# Reshaping a nanobody against an HTH cro/C1-type domain-containing protein

Target, an HTH cro/C1-type domain-containing protein: MSKLKGYRVMLGLTQKELSDKLGISLQSYNNKETGKNAFNDRERLAIRDMVKQVKSDITIDELFYQD

Starting nanobody, numbered sequentially along the chain: QVQLQESGGGLVQAGGSLRLSCAASGNISSPIFMGWYRQAPGKEREFVAGILDDGETFYADSVKGRFTISRDNAKNTVYLQMNSLKPEDTAVYYCAVIWDSSENGYGEIIYWGQGTQVTVSS

Every structure and every verdict on binding here comes from computation, not from experiment.

## Uncharged side chains in CDR3 and CDR2

What happens when Y106S shrinks an aromatic residue in the nanobody's CDR3? The prediction is about level, and since only variants that come out ahead are kept, Tyr106 stays. Tyrosine rests against target Leu26, Gln27 and Asn30, whereas serine only grazes that area. Nearby, the nanobody's Asn104 adds hydrogen bonds to target Gln15 and Asn30, which may offset the lost packing.

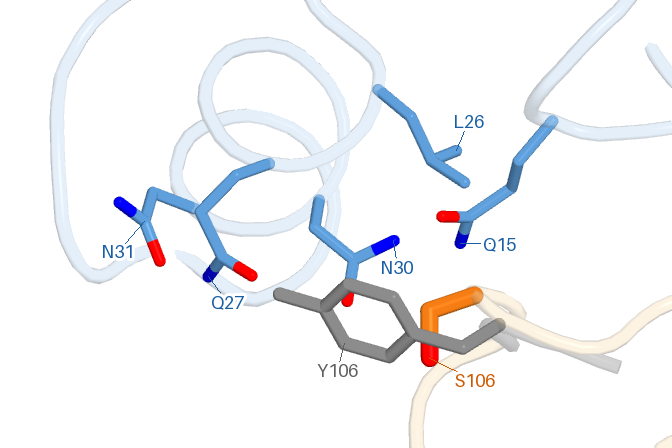
Y106S beside target Leu26, Gln27 and Asn30, with the old side chain in gray, the new one in orange and target residues in blue. Dashes in these pictures mark polar contacts in a single prediction; a bond that most other predictions lack is treated as absent in the text.

How does F58G, which removes a CDR2 side chain, fare? It ties with the best design so far. Phe58 covers Gly6 and Met10 on a target helix, while glycine merely brushes target Met10 and Val54. A few CDR3 contacts also fade, but the nanobody's Leu52 settles on target Met10 and its Asp100 pairs with target Lys5, possibly compensating.

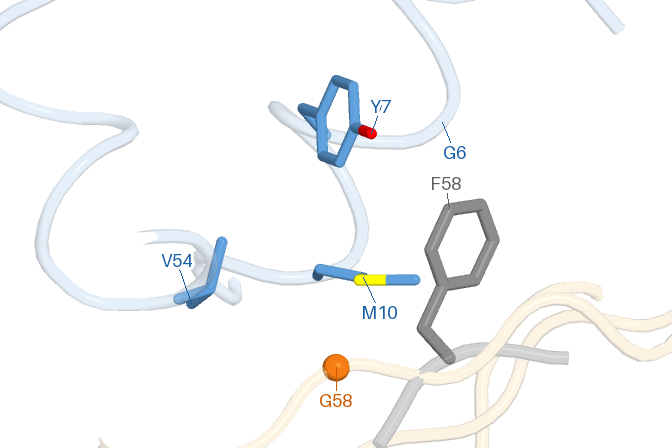
F58G with target Gly6, Tyr7, Met10 and Val54.

Does I98L, which moves a side-chain branch in CDR3, matter? The prediction barely changes. Leucine keeps isoleucine's hydrophobic contact with target Val9 and also reaches Thr14, while the nanobody's Ile110 picks up target Leu13. Either shape seems to suit this spot, and extra contacts need not bring an advantage.

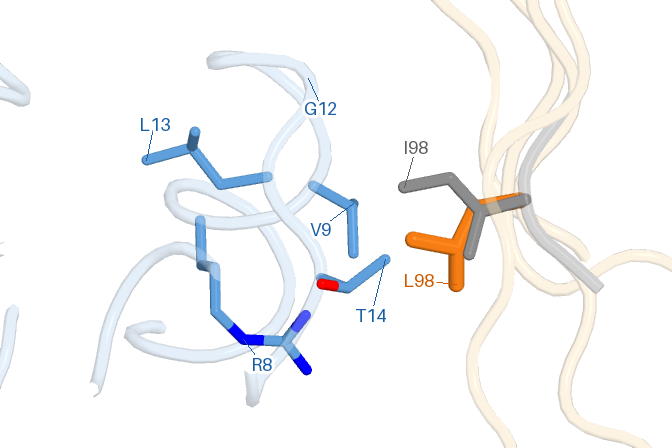
I98L near target Val9 and Thr14.

What about the same exchange farther along CDR3, I109L? This round is also a draw. Both side chains only skim target Thr14, so their shape probably has little influence.

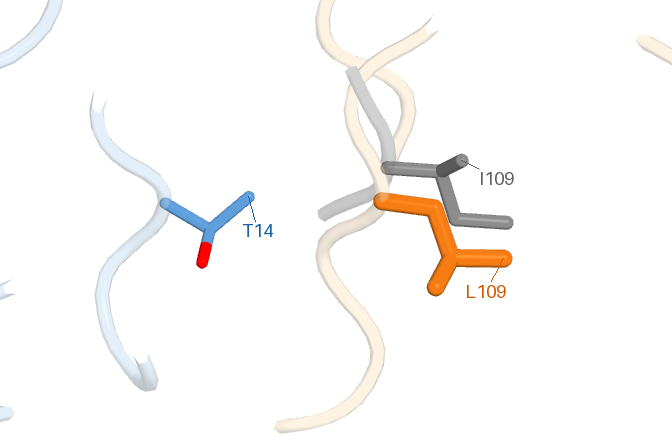
I109L next to target Thr14.

## Charged positions in CDR3 and CDR2

What follows from E108Q, which replaces a CDR3 acid with its amide? The variant comes out behind in the prediction. Glu108 forms a salt bridge with target Arg8, lies against Thr14 and Gln15, and hydrogen-bonds to the Gln15 backbone. With glutamine, the nanobody can no longer be placed reliably. Because the two side chains are nearly the same size, the missing charge is the likely cause.

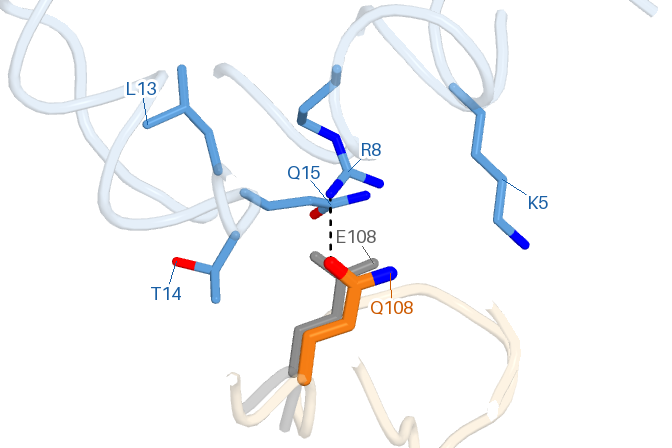
E108Q with target Arg8, Thr14 and Gln15.

How does D54Y in CDR2 compare with the best design so far? The two finish about even. The nanobody's Asp54 has no lasting partner, and tyrosine reaches target Met1. That residue sits at the chain's end, where flexibility may make packing worth little.

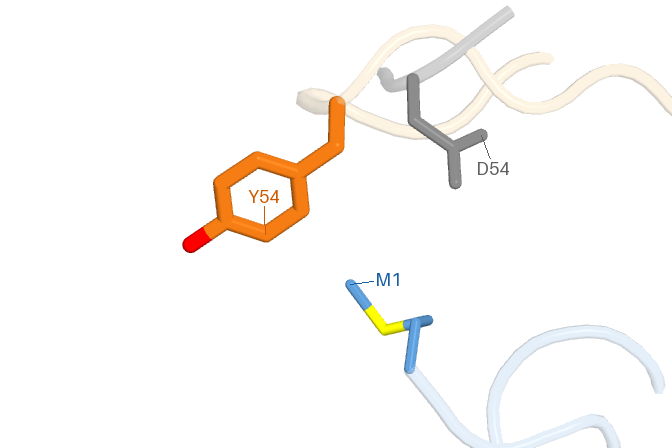
D54Y beside target Met1.

What does a small hydroxyl side chain do in CDR3, with E108S? It falls behind in the prediction, and the binding position becomes uncertain. Serine lacks both the charge and the reach that glutamate offers target Arg8. Together with the glutamine result, this suggests that polarity alone is insufficient here.

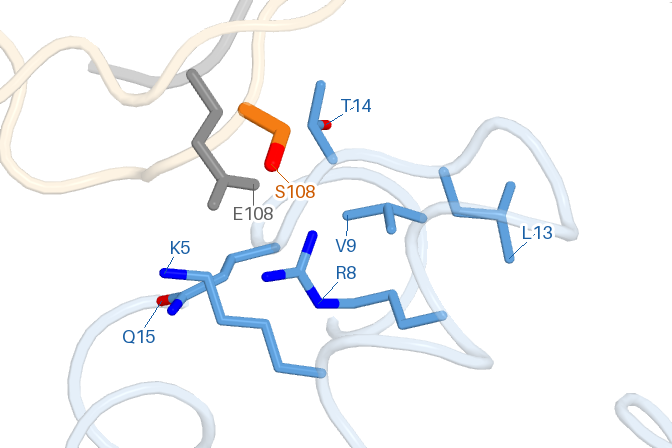
E108S laid onto the earlier design's pose, near target Arg8, Thr14 and Gln15.

Where does F58N/D100Q/E108D, spanning CDR2 and CDR3, land? This combination comes out behind, with no dependable modelled arrangement. It removes the ring over target Gly6 and Met10, neutralizes an aspartate that had no regular partner, and shortens the acid facing target Arg8. The round cannot show which substitution, or which pairing, is responsible.

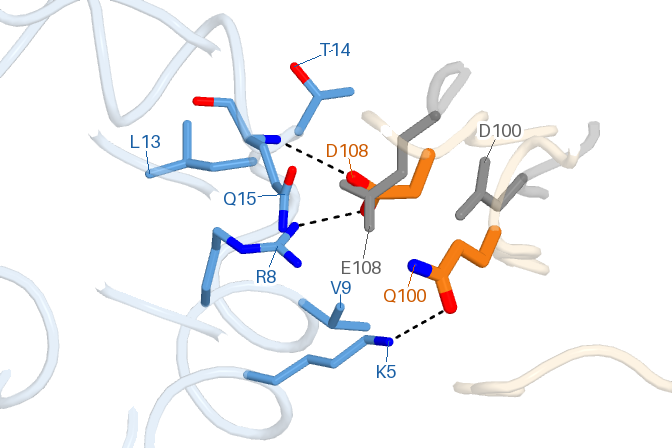
E108D and D100Q with target Lys5, Arg8, Thr14 and Gln15.

What is the effect of E56Y, trading a CDR2 acid for a ring? The prediction stays roughly where it was. The salt bridge from Glu56 to target Lys3 disappears and tyrosine finds no stable contact, while the nanobody's framework Tyr37 gains a hydrogen bond to the backbone of target Gly12. Unlike the pairing with Arg8, this salt bridge appears dispensable.

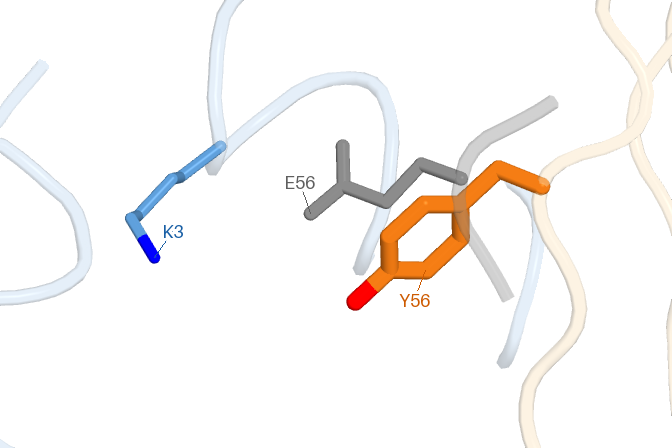
E56Y near target Lys3.

## Around the target's N-terminal helix

How does I32D/F33G/T57I/D100Q, which alters all three CDRs, perform? It comes out ahead in the prediction and becomes the best design so far. In CDR1, Ile32 only grazed target Lys5, but aspartate forms a salt bridge with it and packs against Val9. Gly33 gives up most of phenylalanine's contact with that valine. Position 57 in CDR2 has no steady partner before or after.

In CDR3, Gln100 makes contacts that aspartate did not: a backbone-mediated hydrogen bond with target Lys5, hydrogen bonds to Arg8 and the Leu13 backbone, and packing on Val9. The nanobody also shifts, bringing its Phe47 to target Gln53 and its Leu52 to target Val9, while its Asn104 and Tyr106 leave target Asn30. A better match to the helix's basic residues is plausible, but no single substitution can take the credit.

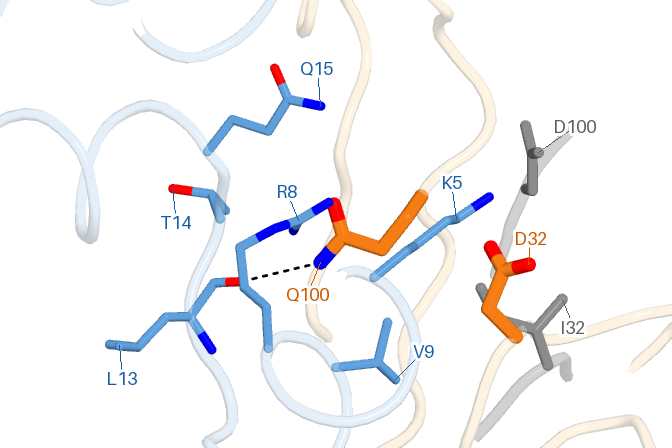
D100Q and I32D near target Lys5, Arg8, Val9 and Leu13, with the old binder laid onto the new pose.

What does E108D do alone on this background? It moves ahead in the prediction and is kept. Aspartate preserves the salt bridge to target Arg8, the packing on Thr14 and the hydrogen bond to the Gln15 backbone, though it packs less on Gln15. The nanobody's Asn104 regains its backbone hydrogen bond with target Asn30, so the shorter acid may let CDR3 sit more comfortably. The same substitution belonged to a combination that fell behind, which suggests that its surroundings matter.

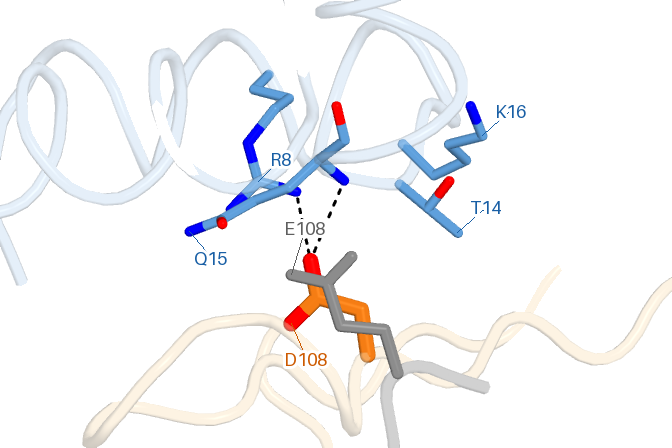
E108D with target Arg8, Thr14 and Gln15.

Does trimming a CDR2 side chain with I51V make a difference? The result is essentially a tie. Isoleucine and valine both lie at the fringe of target Met10, and the nanobody's Asn104 loses its bond with target Asn30 at no evident cost.

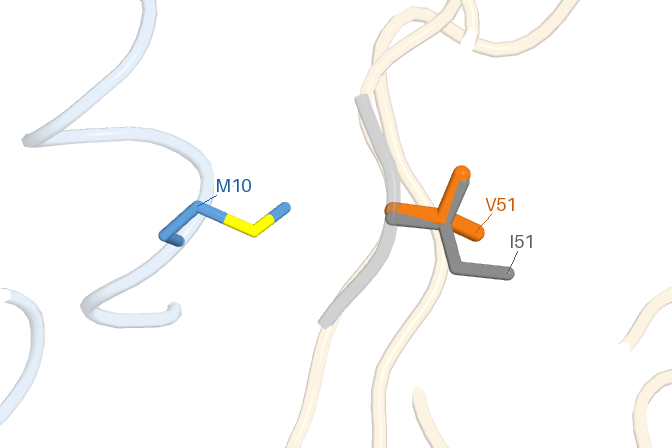
I51V beside target Met10.

How does the flexible, hydrophobic side chain of F58M serve in CDR2? It comes out far behind in the prediction. Methionine touches the same target residues that phenylalanine now does: Tyr7, Met10 and Val54. Elsewhere, the nanobody's Phe47 stops packing on target Gln53 and its Gln100 on Lys5 and Val9, although salt bridges to target Lys3 and Lys5 and a hydrogen bond to the Val9 backbone appear. These mixed changes do not explain so large a drop.

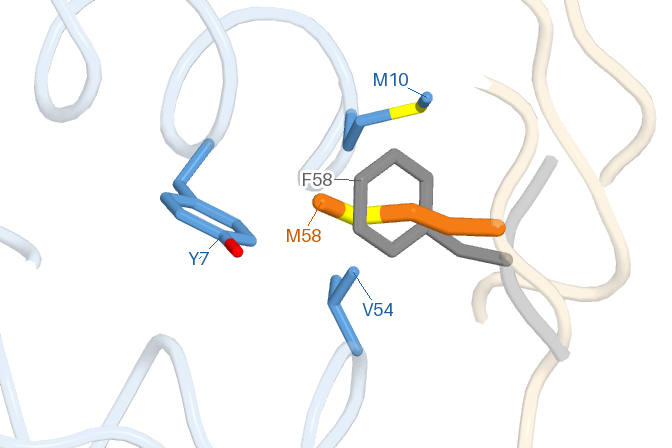
F58M with target Tyr7, Met10 and Val54.

## The middle of CDR3 and the CDR2 surface

What happens when G105P stiffens CDR3? The variant pulls ahead in the prediction and is carried forward. Glycine hardly met target Gln15 and Asn30, whereas the proline ring packs against Leu26 and Asn30. The nanobody's Ser101 and Ser102 gain backbone hydrogen bonds with target Gln15 and Asn30, respectively, as Asn104's bond to Asn30 is lost. Proline may help by adding nonpolar surface and holding the loop in a suitable shape.

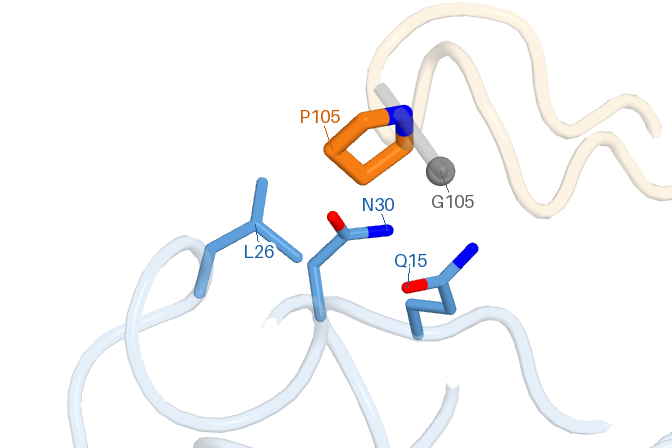
G105P near target Gln15, Leu26 and Asn30.

How does D53V/D54S/G107E, removing acids from CDR2 and adding one to CDR3, turn out? It comes out ahead and is adopted as the best design so far. The substituted residues do little directly: Val53 skims target Met1 as aspartate did, Ser54 remains unpartnered, and Glu107 just reaches target Gln15.

Around them, the nanobody's Asp32 re-forms its salt bridge with target Lys5, and its Gln100 hydrogen-bonds to that lysine while releasing Arg8 and Val9. Its Pro105 takes over from Ser101 in making a backbone hydrogen bond with target Gln15. The benefit may therefore be indirect, and it cannot be assigned to one substitution.

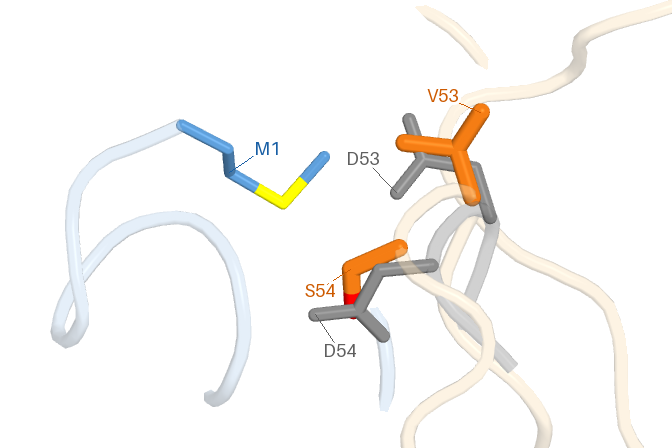
D53V and D54S with target Met1.

What does F58N do by itself in CDR2? It runs level in the prediction, so phenylalanine stays. Asparagine still packs on target Met10 and Val54 but loses Tyr7, and the nanobody's Gln100 stops packing on target Lys5. As with glycine earlier, the ring proves replaceable, so lack of aromaticity alone cannot account for the methionine result.

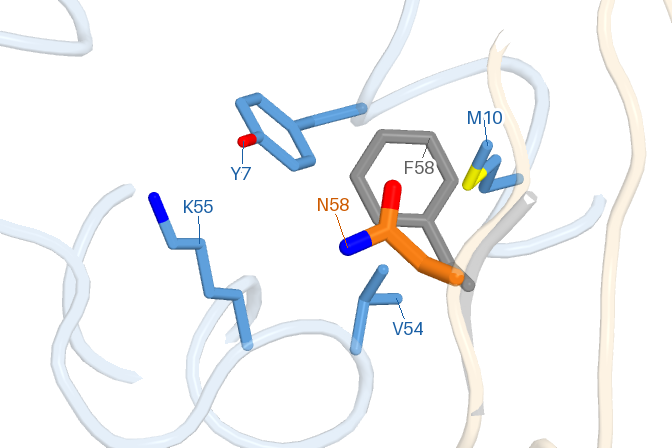
F58N beside target Tyr7, Met10 and Val54.

Where does D32L/V53S/F58H/D108E, reaching across the CDRs, finish? It neither gains nor loses much ground and is not kept. Leu32 replaces the salt bridge to target Lys5 with packing, while retaining Met1 and Val9. Ser53 remains marginal, His58 covers the same patch as phenylalanine, and Glu108 reproduces aspartate's contacts. The nanobody's Ile110 gains target Gly12, as its Tyr37 and Gln100 lose packing on Met10 and Lys5. Largely preserved contacts fit the tie, though opposing effects could be hidden.

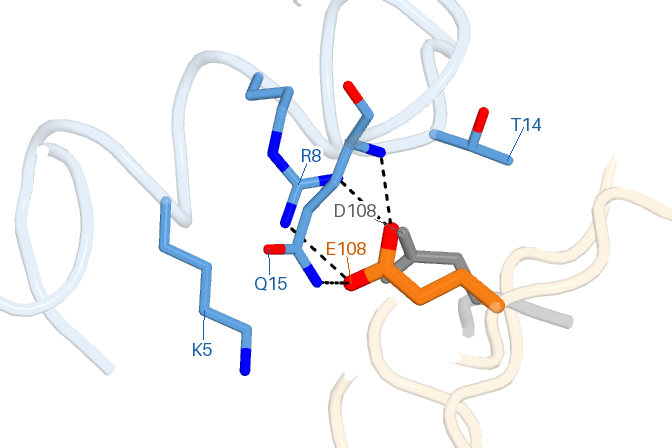
D108E with target Arg8, Thr14 and Gln15.

What comes of G50Q/L52A/F58Q/P105V in CDR2 and CDR3? The prediction puts it far behind, and no trustworthy placement emerges. Gln50 adds bulk where glycine sat at the edge of target Met10. Ala52 cuts back the leucine covering target Gly6, Val9 and Met10, and Gln58 makes the neighboring contact polar. Val105 removes the proline whose backbone bonded with target Gln15. Disrupted packing around Met10 is a reasonable guess, but the effects cannot be separated.

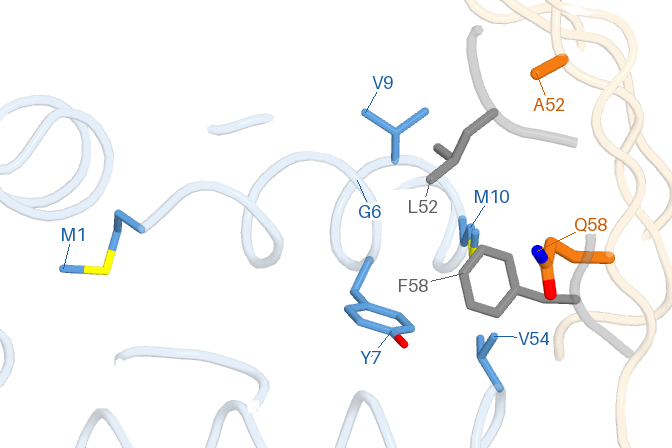
F58Q and L52A near target Gly6, Tyr7, Val9 and Met10.

## What this target wants from a binder

The best design overall carries I32D/F33G/D53V/D54S/T57I/D100Q/G105P/G107E/E108D. It comes out far ahead of the start in the prediction, with a confidently modelled interface.

Its sequence: QVQLQESGGGLVQAGGSLRLSCAASGNISSPDGMGWYRQAPGKEREFVAGILVSGEIFYADSVKGRFTISRDNAKNTVYLQMNSLKPEDTAVYYCAVIWQSSENPYEDIIYWGQGTQVTVSS

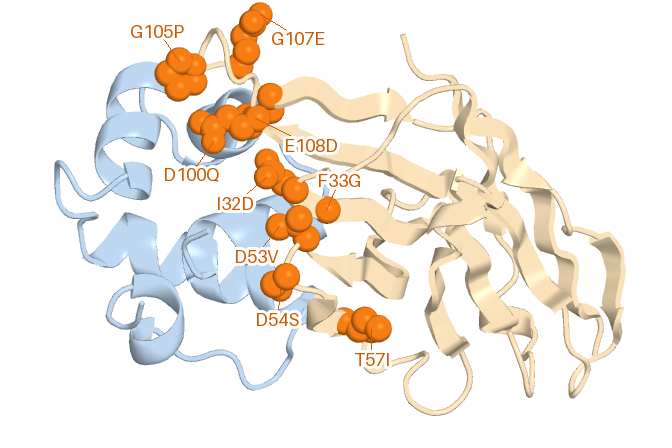
The final complex, with the target in pale blue, the binder in pale orange and side chains that differ from the start as orange spheres.

The predictions most clearly favor an acid at nanobody position 108, facing target Arg8 and the backbone of Gln15. Aspartate beats glutamate when compared alone, although glutamate is tolerated in a later combination. They also favor proline at 105, in the CDR3 stretch that meets target Gln15, Leu26 and Asn30.

The modelled hydrophobic core surrounds target Val9 and Met10, covered by the nanobody's Tyr37, Phe47, Leu52, Phe58 and Ile98, with Ile110 on target Leu13 and Thr14. The nanobody's Asp32 and Gln100 supply polar partners for target Lys5, though their benefit is seen only as part of a group. Nanobody positions 51, 54, 56, 106 and 109 accept the alternatives tried with little predicted effect.

The predictions argue against neutralizing position 108, placing methionine at 58, or remodelling 50, 52, 58 and 105 together as tried here. Position 58 otherwise tolerates quite different side chains, so a substitution there is best judged on the design that will carry it.